Client: The target is a cytoplasmic protein from Pseudomonadota: MSQKFASMDELFEALSHSAFRSKFRLSYADRTYAETRNDELLKKHAKEILHDRIGSANPKNDGKQTPYKGHPIFTAQHATGCCCRGCLYKWHGIDKGRELTEEELNTLSDVILEWIHRDLQKPTPKKRVRKGETLDLFDQD

The starting nanobody is: QLQLVESGGGLVQAGGSMRLSCAASRNIKYYPTGWHRQAPGKQRELVAKILLGEPDYADSVKGRFTISRDNTKNTVYLQMNSLKVEDTAVYYCAALDLDTDDTYWGQGTQVTVSS

The two are predicted to dock like this:
Amino acid sequence: MSQKFASMDELFEALSHSAFRSKFRLSYADRTYAETRNDELLKKHAKEILHDRIGSANPKNDGKQTPYKGHPIFTAQHATGCCCRGCLYKWHGIDKGRELTEEELNTLSDVILEWIHRDLQKPTPKKRVRKGETLDLFDQD
Amino acid sequence: QLQLVESGGGLVQAGGSMRLSCAASRNIKYYPTGWHRQAPGKQRELVAKILLGEPDYADSVKGRFTISRDNTKNTVYLQMNSLKVEDTAVYYCAALDLDTDDTYWGQGTQVTVSS
């Protein structure tokens, strides 16, 4: 539950009204990845990513810290406003200019996992003929 | 520019084991990395990939191959056990830069499995 919204449902209702945030879906490959890992492992990685990439008081390249593909957590960060310090301020009420707390890492990782779980309830996107989307790019050489 | 250098290939008897290494020129913690192989006359195919310590494998190698990464050495490994003649190929290390969408490839290392 974010510091700005009273409940997970309230946050997700607000996200649904953002054209940018509501357009994100897990790719076929990212869904397969998420479905084959337990939540404890996904949460550990979500906290690690948040800590490593946006958790400092002044992250390098703020606003460009989160990739758009390559892992379901990255997609979830964009969908939930957990992708940079500006988005954390806007969507989660977390001040810039200080390190994220352990409680904030826990709360944000729960939001990320909740988005993944909700997206997994939606119809599976069309499978690509070739490889999964994360490493499909090996064919581009 | 990220540079990748493979080592560890060679000749091995069927049923044997071999370990490939891929040394990266910088930290690759947040690069999806993996191994592809290309047998003569075949298309290059993904063998194994890893991101954040989470591996994934082609069906043809599951249970026989293990990908791992040592982030302190910027090195990705492919442990190949129970090798088959069908595993004969040039093996390439690859890494994807998620920020630029560029893929970096090593030069390849030959693995030959004799019967």
């Amino acid at each position: 539950m974010s510091q700005k919204f009273a409940s997970m449902d309230e946050l997700f209702e607000a996200l649904s009204h953002s054209a940018f945030r509501s357009k994100f879906r897990l790719s076929y490959a990212d869904r397969t990845y998420a479905e084959t890992r337990n939540d404890e492992l996904l949460k550990k990685h979500a906290k690690e990513i948040l800590h490593d990439r946006i958790g400092s008081a002044n992250p390098k390249n703020d606003g460009k810290q989160t990739p758009y593909k390559g892992h379901p957590i990255f997609t979830a960060q964009h969908a939930t406003g957990c992708c940079c310090r500006g988005c954390l301020y806007k969507w989660h009420g977390i001040d810039k200019g200080r390190e994220l707390t352990e409680e904030e890492l826990n709360t944000l990782s729960d939001v990320i996992l909740e988005w993944i779980h909700r997206d997994l309830q939606k119809p599976t996107p069309k499978k690509r003929v070739r490889k999964g989307e994360t490493l499909d790019l090996f064919d581009q050489d | 520019q990220l540079q990748l250098v493979e080592s560890g290939g060679g000749l091995v008897q069927a049923g044997g084991s071999m370990r490939l290494s891929c040394a990266a020129s910088r930290n690759i913690k947040y690069y999806p990395t993996g191994w592809h192989r290309q047998a003569p006359g075949k298309q290059r195919e993904l063998v194994a990939k890893i991101l954040l310590g989470e591996p994934d494998y082609a069906d043809s190698v599951k249970g026989r191959f293990t990908i791992s990464r040592d982030n302190t050495k910027n090195t990705v490994y492919l442990q190949m056990n129970s090798l088959k003649v069908e595993d004969t190929a040039v093996y390439y290390c690859a890494a994807l830069d998620l920020d630029t969408d560029d893929t970096y490839w090593g030069q390849g290392t030959q693995v030959t499995v004799s019967s």

Consultant: All the structures and binding changes here are computed predictions, not experimental observations.

Client: Numbering each chain sequentially, the first step is Leu52Arg in the binder's CDR2 loop, where the leucine has no reliable contacts. Does that make a better or a worse binder?

Consultant: A worse one, by prediction. Neither version settles into a trustworthy position on the target, so contacts cannot explain why. The starting design remains the incumbent, our best so far.

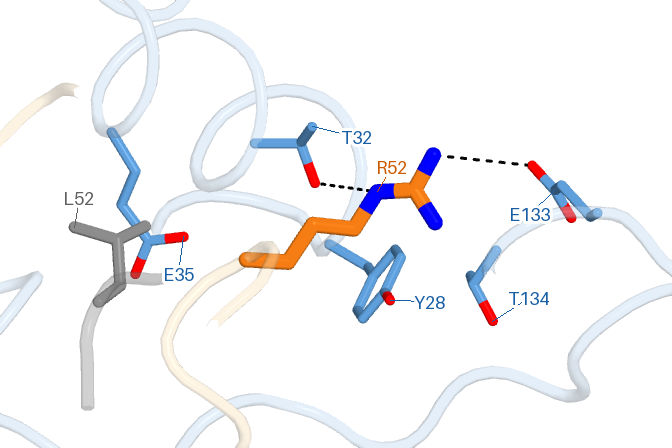
Leu52Arg near target Tyr28, Thr32 and Glu35, with the old binder laid onto the new pose, the old side chain gray, the new one orange and target residues blue. Throughout, dashed lines are the polar contacts of just the one model drawn; the description keeps to bonds found in a majority of the models.

Client: Leu96 in CDR3 has no established partner either. Does Leu96Asp improve affinity?

Consultant: No, predicted affinity drops, and the placement stays uncertain. This position may prefer a hydrophobic side chain to a charge.

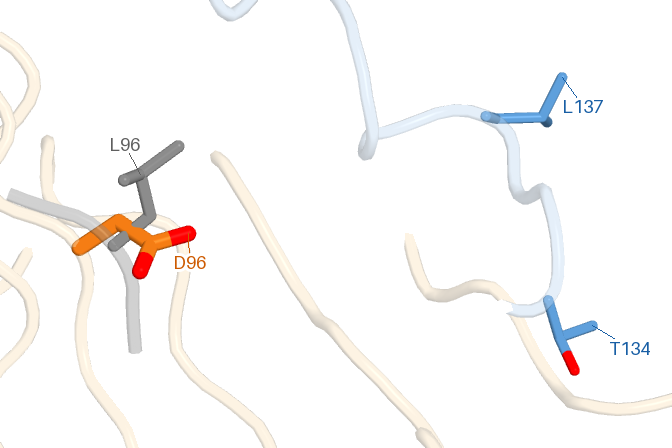
Leu96Asp beside target Thr134 and Leu137.

Client: Next door, Ala95's contacts are also unknown. Is the Ala95Leu variant a poorer binder than the incumbent?

Consultant: Yes, it is predicted to be poorer. Room for a larger side chain may be limited, though there is no dependable complex to check.

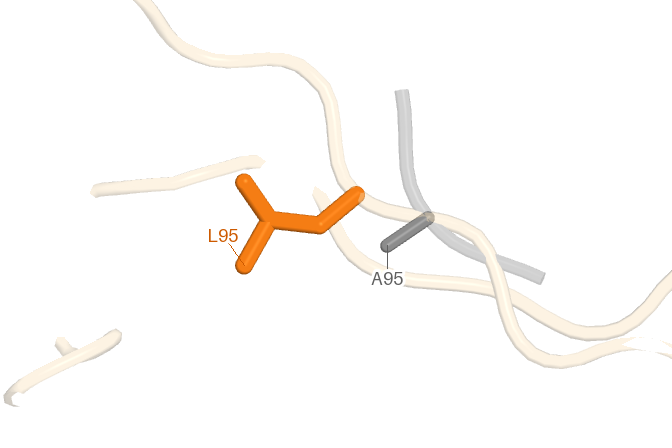
Ala95Leu, with no target residue close enough to draw.

Client: What does Tyr30Gln + Leu98Tyr + Thr103Ile do to affinity? These CDR1 and CDR3 residues have no settled contacts.

Consultant: It reduces predicted affinity. The binder is still not reliably placed, and this step cannot separate the three swaps.

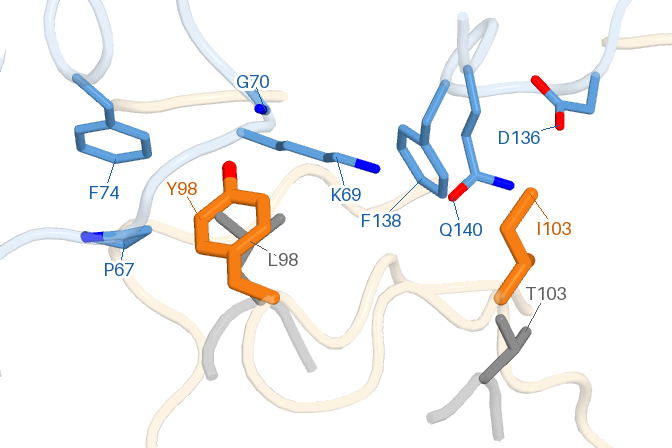
Leu98Tyr and Thr103Ile, with target residues including Pro67, Phe74 and Phe138.

Client: Does Thr103Ala, at that same unplaced CDR3 threonine, improve binding?

Consultant: No, it is predicted to be roughly neutral, with the docking still unresolved. The threonine's hydroxyl seems to matter little here, and the swap is not carried forward.

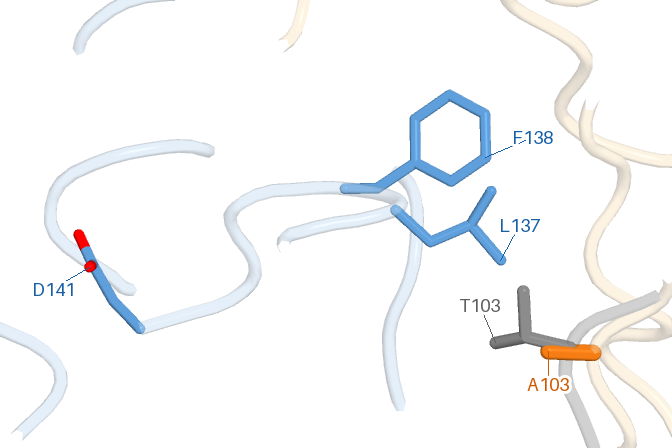
Thr103Ala near target Leu137, Phe138 and Asp141.

Client: Does Tyr30Gln + Leu52Ser + Leu96Tyr make a better or a worse binder? That is one swap per loop, each at a residue without defined partners.

Consultant: A worse binder, as modelled. No credible interface emerges, so I cannot single out a cause.

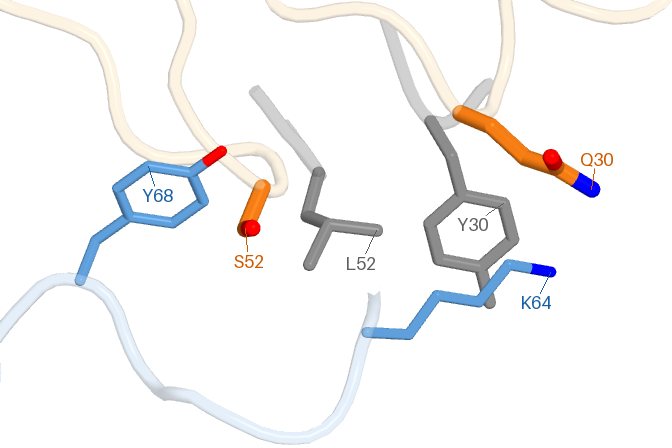
Leu52Ser and Tyr30Gln with target Lys64 and Tyr68, the old binder laid onto the new pose.

Client: Leu51Met + Glu54Met + Asp101Asn changes CDR2 and CDR3 residues whose contacts are likewise uncertain. Does affinity improve?

Consultant: No, computed affinity is about steady, and the incumbent stays. With the placement still doubtful, the swaps could each be neutral or could be cancelling one another.

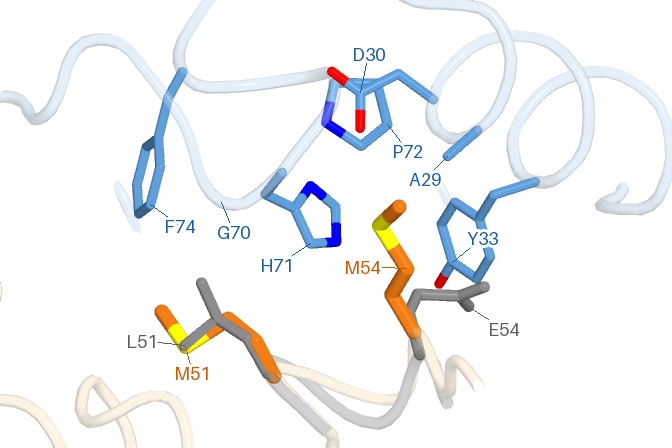
Glu54Met and Leu51Met near target Asp30, Tyr33 and His71, the old binder laid onto the new pose.

Client: Back at the binder's Ala95, still without a known partner, is Ala95Tyr poorer than the incumbent?

Consultant: Yes, it is expected to bind more poorly. There are no reliable contacts to interpret, but both leucine and tyrosine lose here, suggesting that this position needs to stay small.

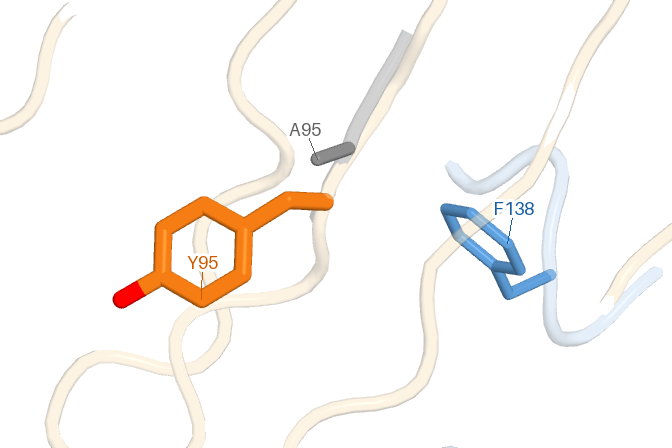
Ala95Tyr beside target Phe138.

Client: Pro32 in CDR1 has no assignable contacts. What does Pro32Thr do to affinity?

Consultant: It raises predicted affinity, and this variant becomes the incumbent. The binder now takes a credible position, with its Thr32 against target Phe138. Replacing the rigid proline may let the loop fit better, or the new contact may itself be what helps.

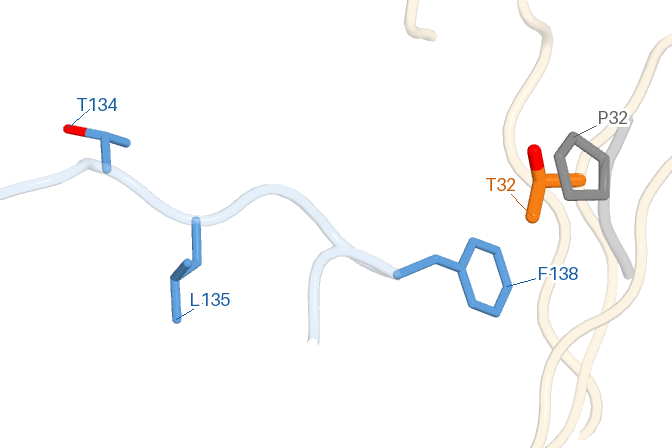
Pro32Thr with target Thr134, Leu135 and Phe138.

Client: In that design, CDR2's Glu54 rests against target Tyr33, close to the negative charge of target Asp30. Does Glu54Met improve binding?

Consultant: Yes, predicted binding improves greatly, and the swap is kept. Met54 nestles among target Ala29, Asp30, Tyr33 and His71. Elsewhere, binder Pro55 gains contact with target Tyr33, and binder Asp59 forms a salt bridge with target Lys127.

Methionine probably removes a charge repulsion while fitting a flexible, nonpolar chain into this patch. The same swap brings no net gain in the earlier trio, perhaps because its companions offset it or because it needs Thr32.

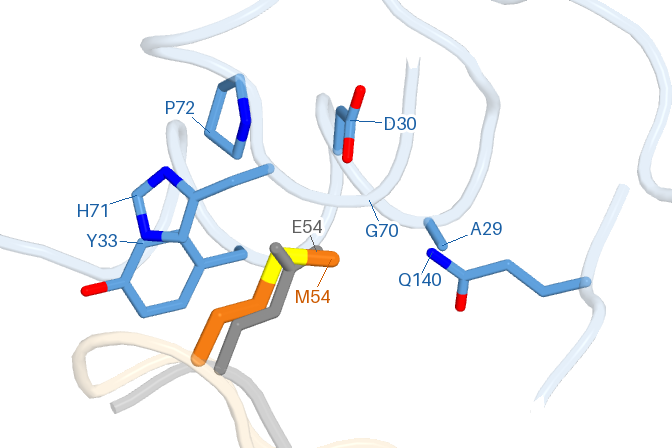
Glu54Met among target Ala29, Asp30, Tyr33 and His71.

Client: Tyr30 in CDR1 hydrogen-bonds to target Asp52 and lies against both that residue and target Arg53. Does Tyr30Gln alone make a better or a worse binder?

Consultant: A far worse one, the predictions say, and it no longer has a dependable position on the target. Glutamine can also form hydrogen bonds, so the ring's reach and broad packing surface are probably what is missed. This may contribute to the losses in both earlier combinations containing the swap.

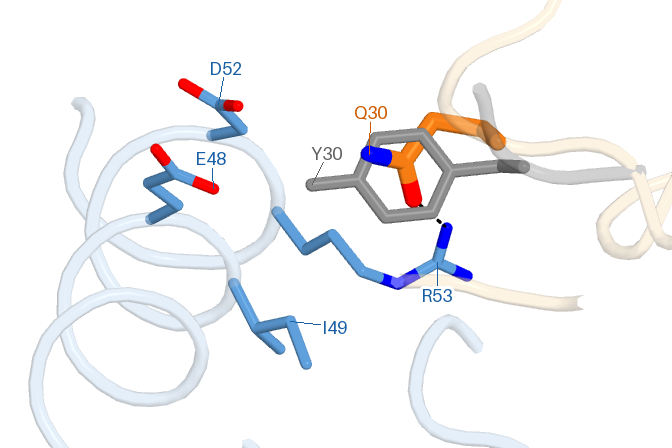
Tyr30Gln near target Glu48, Ile49, Asp52 and Arg53.

Client: Asp99 in CDR3 makes a salt bridge with target Arg53. Does Asp99Gln improve affinity?

Consultant: No, modelled affinity drops, so the aspartate stays. Gln99 only grazes target Arg53 and Asn61. A neutral amide apparently cannot replace the attraction between opposite charges. Compare binder position 54: whether an acid is worth keeping seems to depend on the charge it faces.

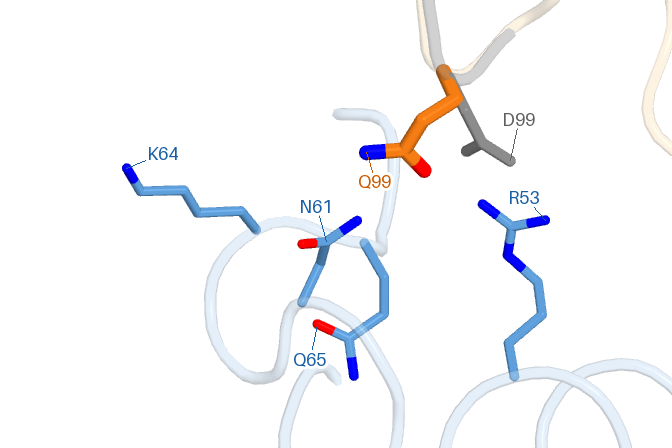
Asp99Gln with target Arg53, Asn61, Lys64 and Gln65.

Client: Binder Leu52 now sits against target Ile49, His71 and Phe74, with backbone hydrogen bonds to target His45 and His71. Is Leu52Ile poorer than the incumbent?

Consultant: No, it is predicted to bind better and takes over as incumbent. Ile52 keeps those packing partners and the bond to target His71, while its bond to target His45 gives way to packing. Binder Lys29 also meets target Glu48, and binder Gly53 gains a backbone hydrogen bond to target Tyr33.

Isoleucine is similarly hydrophobic but branches nearer the backbone, which may suit this pocket's shape. A preference for nonpolar packing would also fit the earlier losses with arginine and with the combination containing serine.

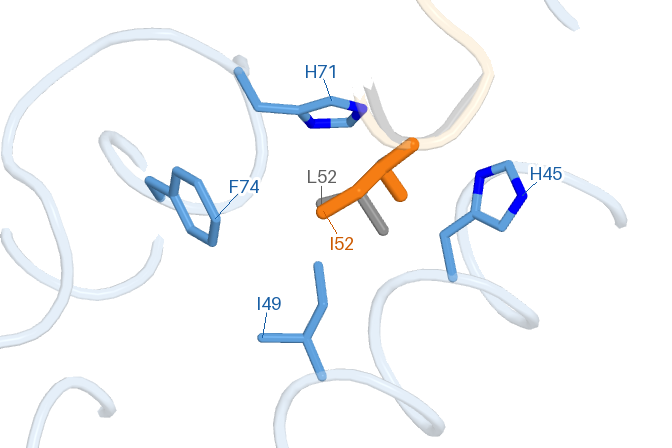
Leu52Ile among target His45, Ile49, His71 and Phe74.

Client: What does Pro55Ala + Asp56Glu + Leu96Tyr do to affinity? In CDR2, Pro55 touches target Tyr33 and Asp56 has no consistent partner, while CDR3's Leu96 leans on target Phe138.

Consultant: It raises computed affinity, and all three swaps join the incumbent. Ala55 makes no lasting contact, Glu56 just brushes target Ala29, and Tyr96 lies against target Phe138. Binder Gly53 loses its hydrogen bond to target Tyr33.

Pairing two aromatic rings may help, as might freeing CDR2 from a proline, but the contacts do not clearly explain the gain. No swap can take sole credit, and Leu96Tyr also appears in an earlier losing trio.

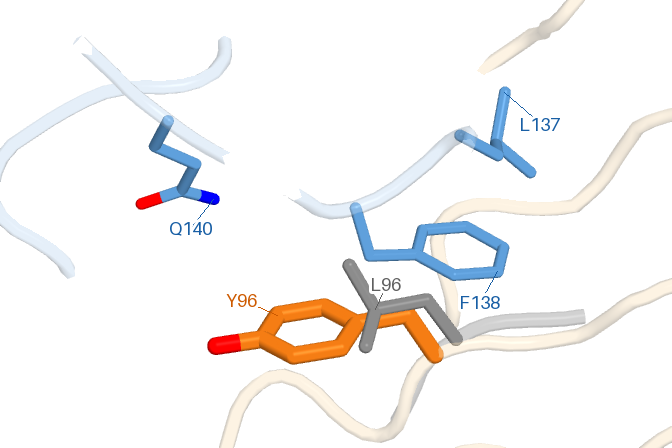
Leu96Tyr beside target Leu137, Phe138 and Gln140.

Client: Gly53 in CDR2 makes only glancing contact with target Tyr33, Arg37 and His45. Does Gly53Tyr improve binding?

Consultant: No, it makes predicted binding much worse, although Tyr53 does press against target His45. A bulky ring may crowd the binder's neighbouring Ile52 and Met54 out of position, or the loop may need a backbone bend that glycine adopts more easily.

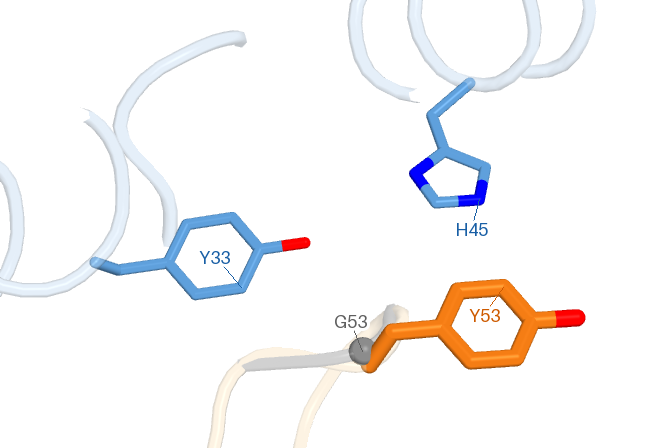
Gly53Tyr near target Tyr33 and His45.

Client: Which design comes out best overall?

Consultant: The one carrying Pro32Thr + Leu52Ile + Glu54Met + Pro55Ala + Asp56Glu + Leu96Tyr. It is predicted to bind far better than the start, with a confidently modelled interface. Its sequence is: QLQLVESGGGLVQAGGSMRLSCAASRNIKYYTTGWHRQAPGKQRELVAKILIGMAEYADSVKGRFTISRDNTKNTVYLQMNSLKVEDTAVYYCAAYDLDTDDTYWGQGTQVTVSS

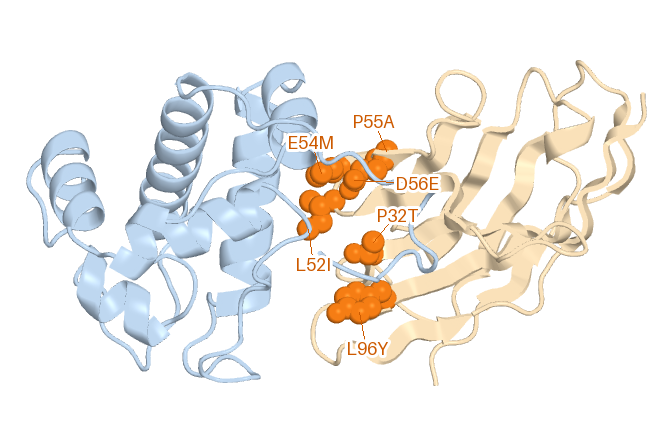
The whole final complex, with the target pale blue, the binder pale orange and side chains that differ from the start as orange spheres.

Client: What does this target want from a binder?

Consultant: The predictions favor hydrophobic packing from CDR2. That means isoleucine at binder position 52, against target His45, Ile49, His71 and Phe74, and methionine at binder position 54, against target Ala29, Asp30, Tyr33 and His71, with glycine kept between them.

They also favor an aromatic ring and matching charges along the target helix bearing Glu48, Asp52 and Arg53. Binder Tyr30 packs there and hydrogen-bonds to the aspartate, while binder Asp99 pairs with the arginine. Binder Lys29 forms salt bridges with both target acids, though no swap tests it.

Around target Phe138, they favor threonine over proline at binder position 32, and a large nonpolar or aromatic residue at 96. Further packing comes from binder Leu98 on target Pro67 and Phe74, binder Leu51 on target Gly70, and the binder's Lys49 and framework His36 and Leu46 on target Leu137. None of those five is tested alone.

In the binder, the predictions argue against bulk at 53 or 95, arginine at 52, an acid at 54 or 96, and giving up either the ring at 30 or the negative charge at 99.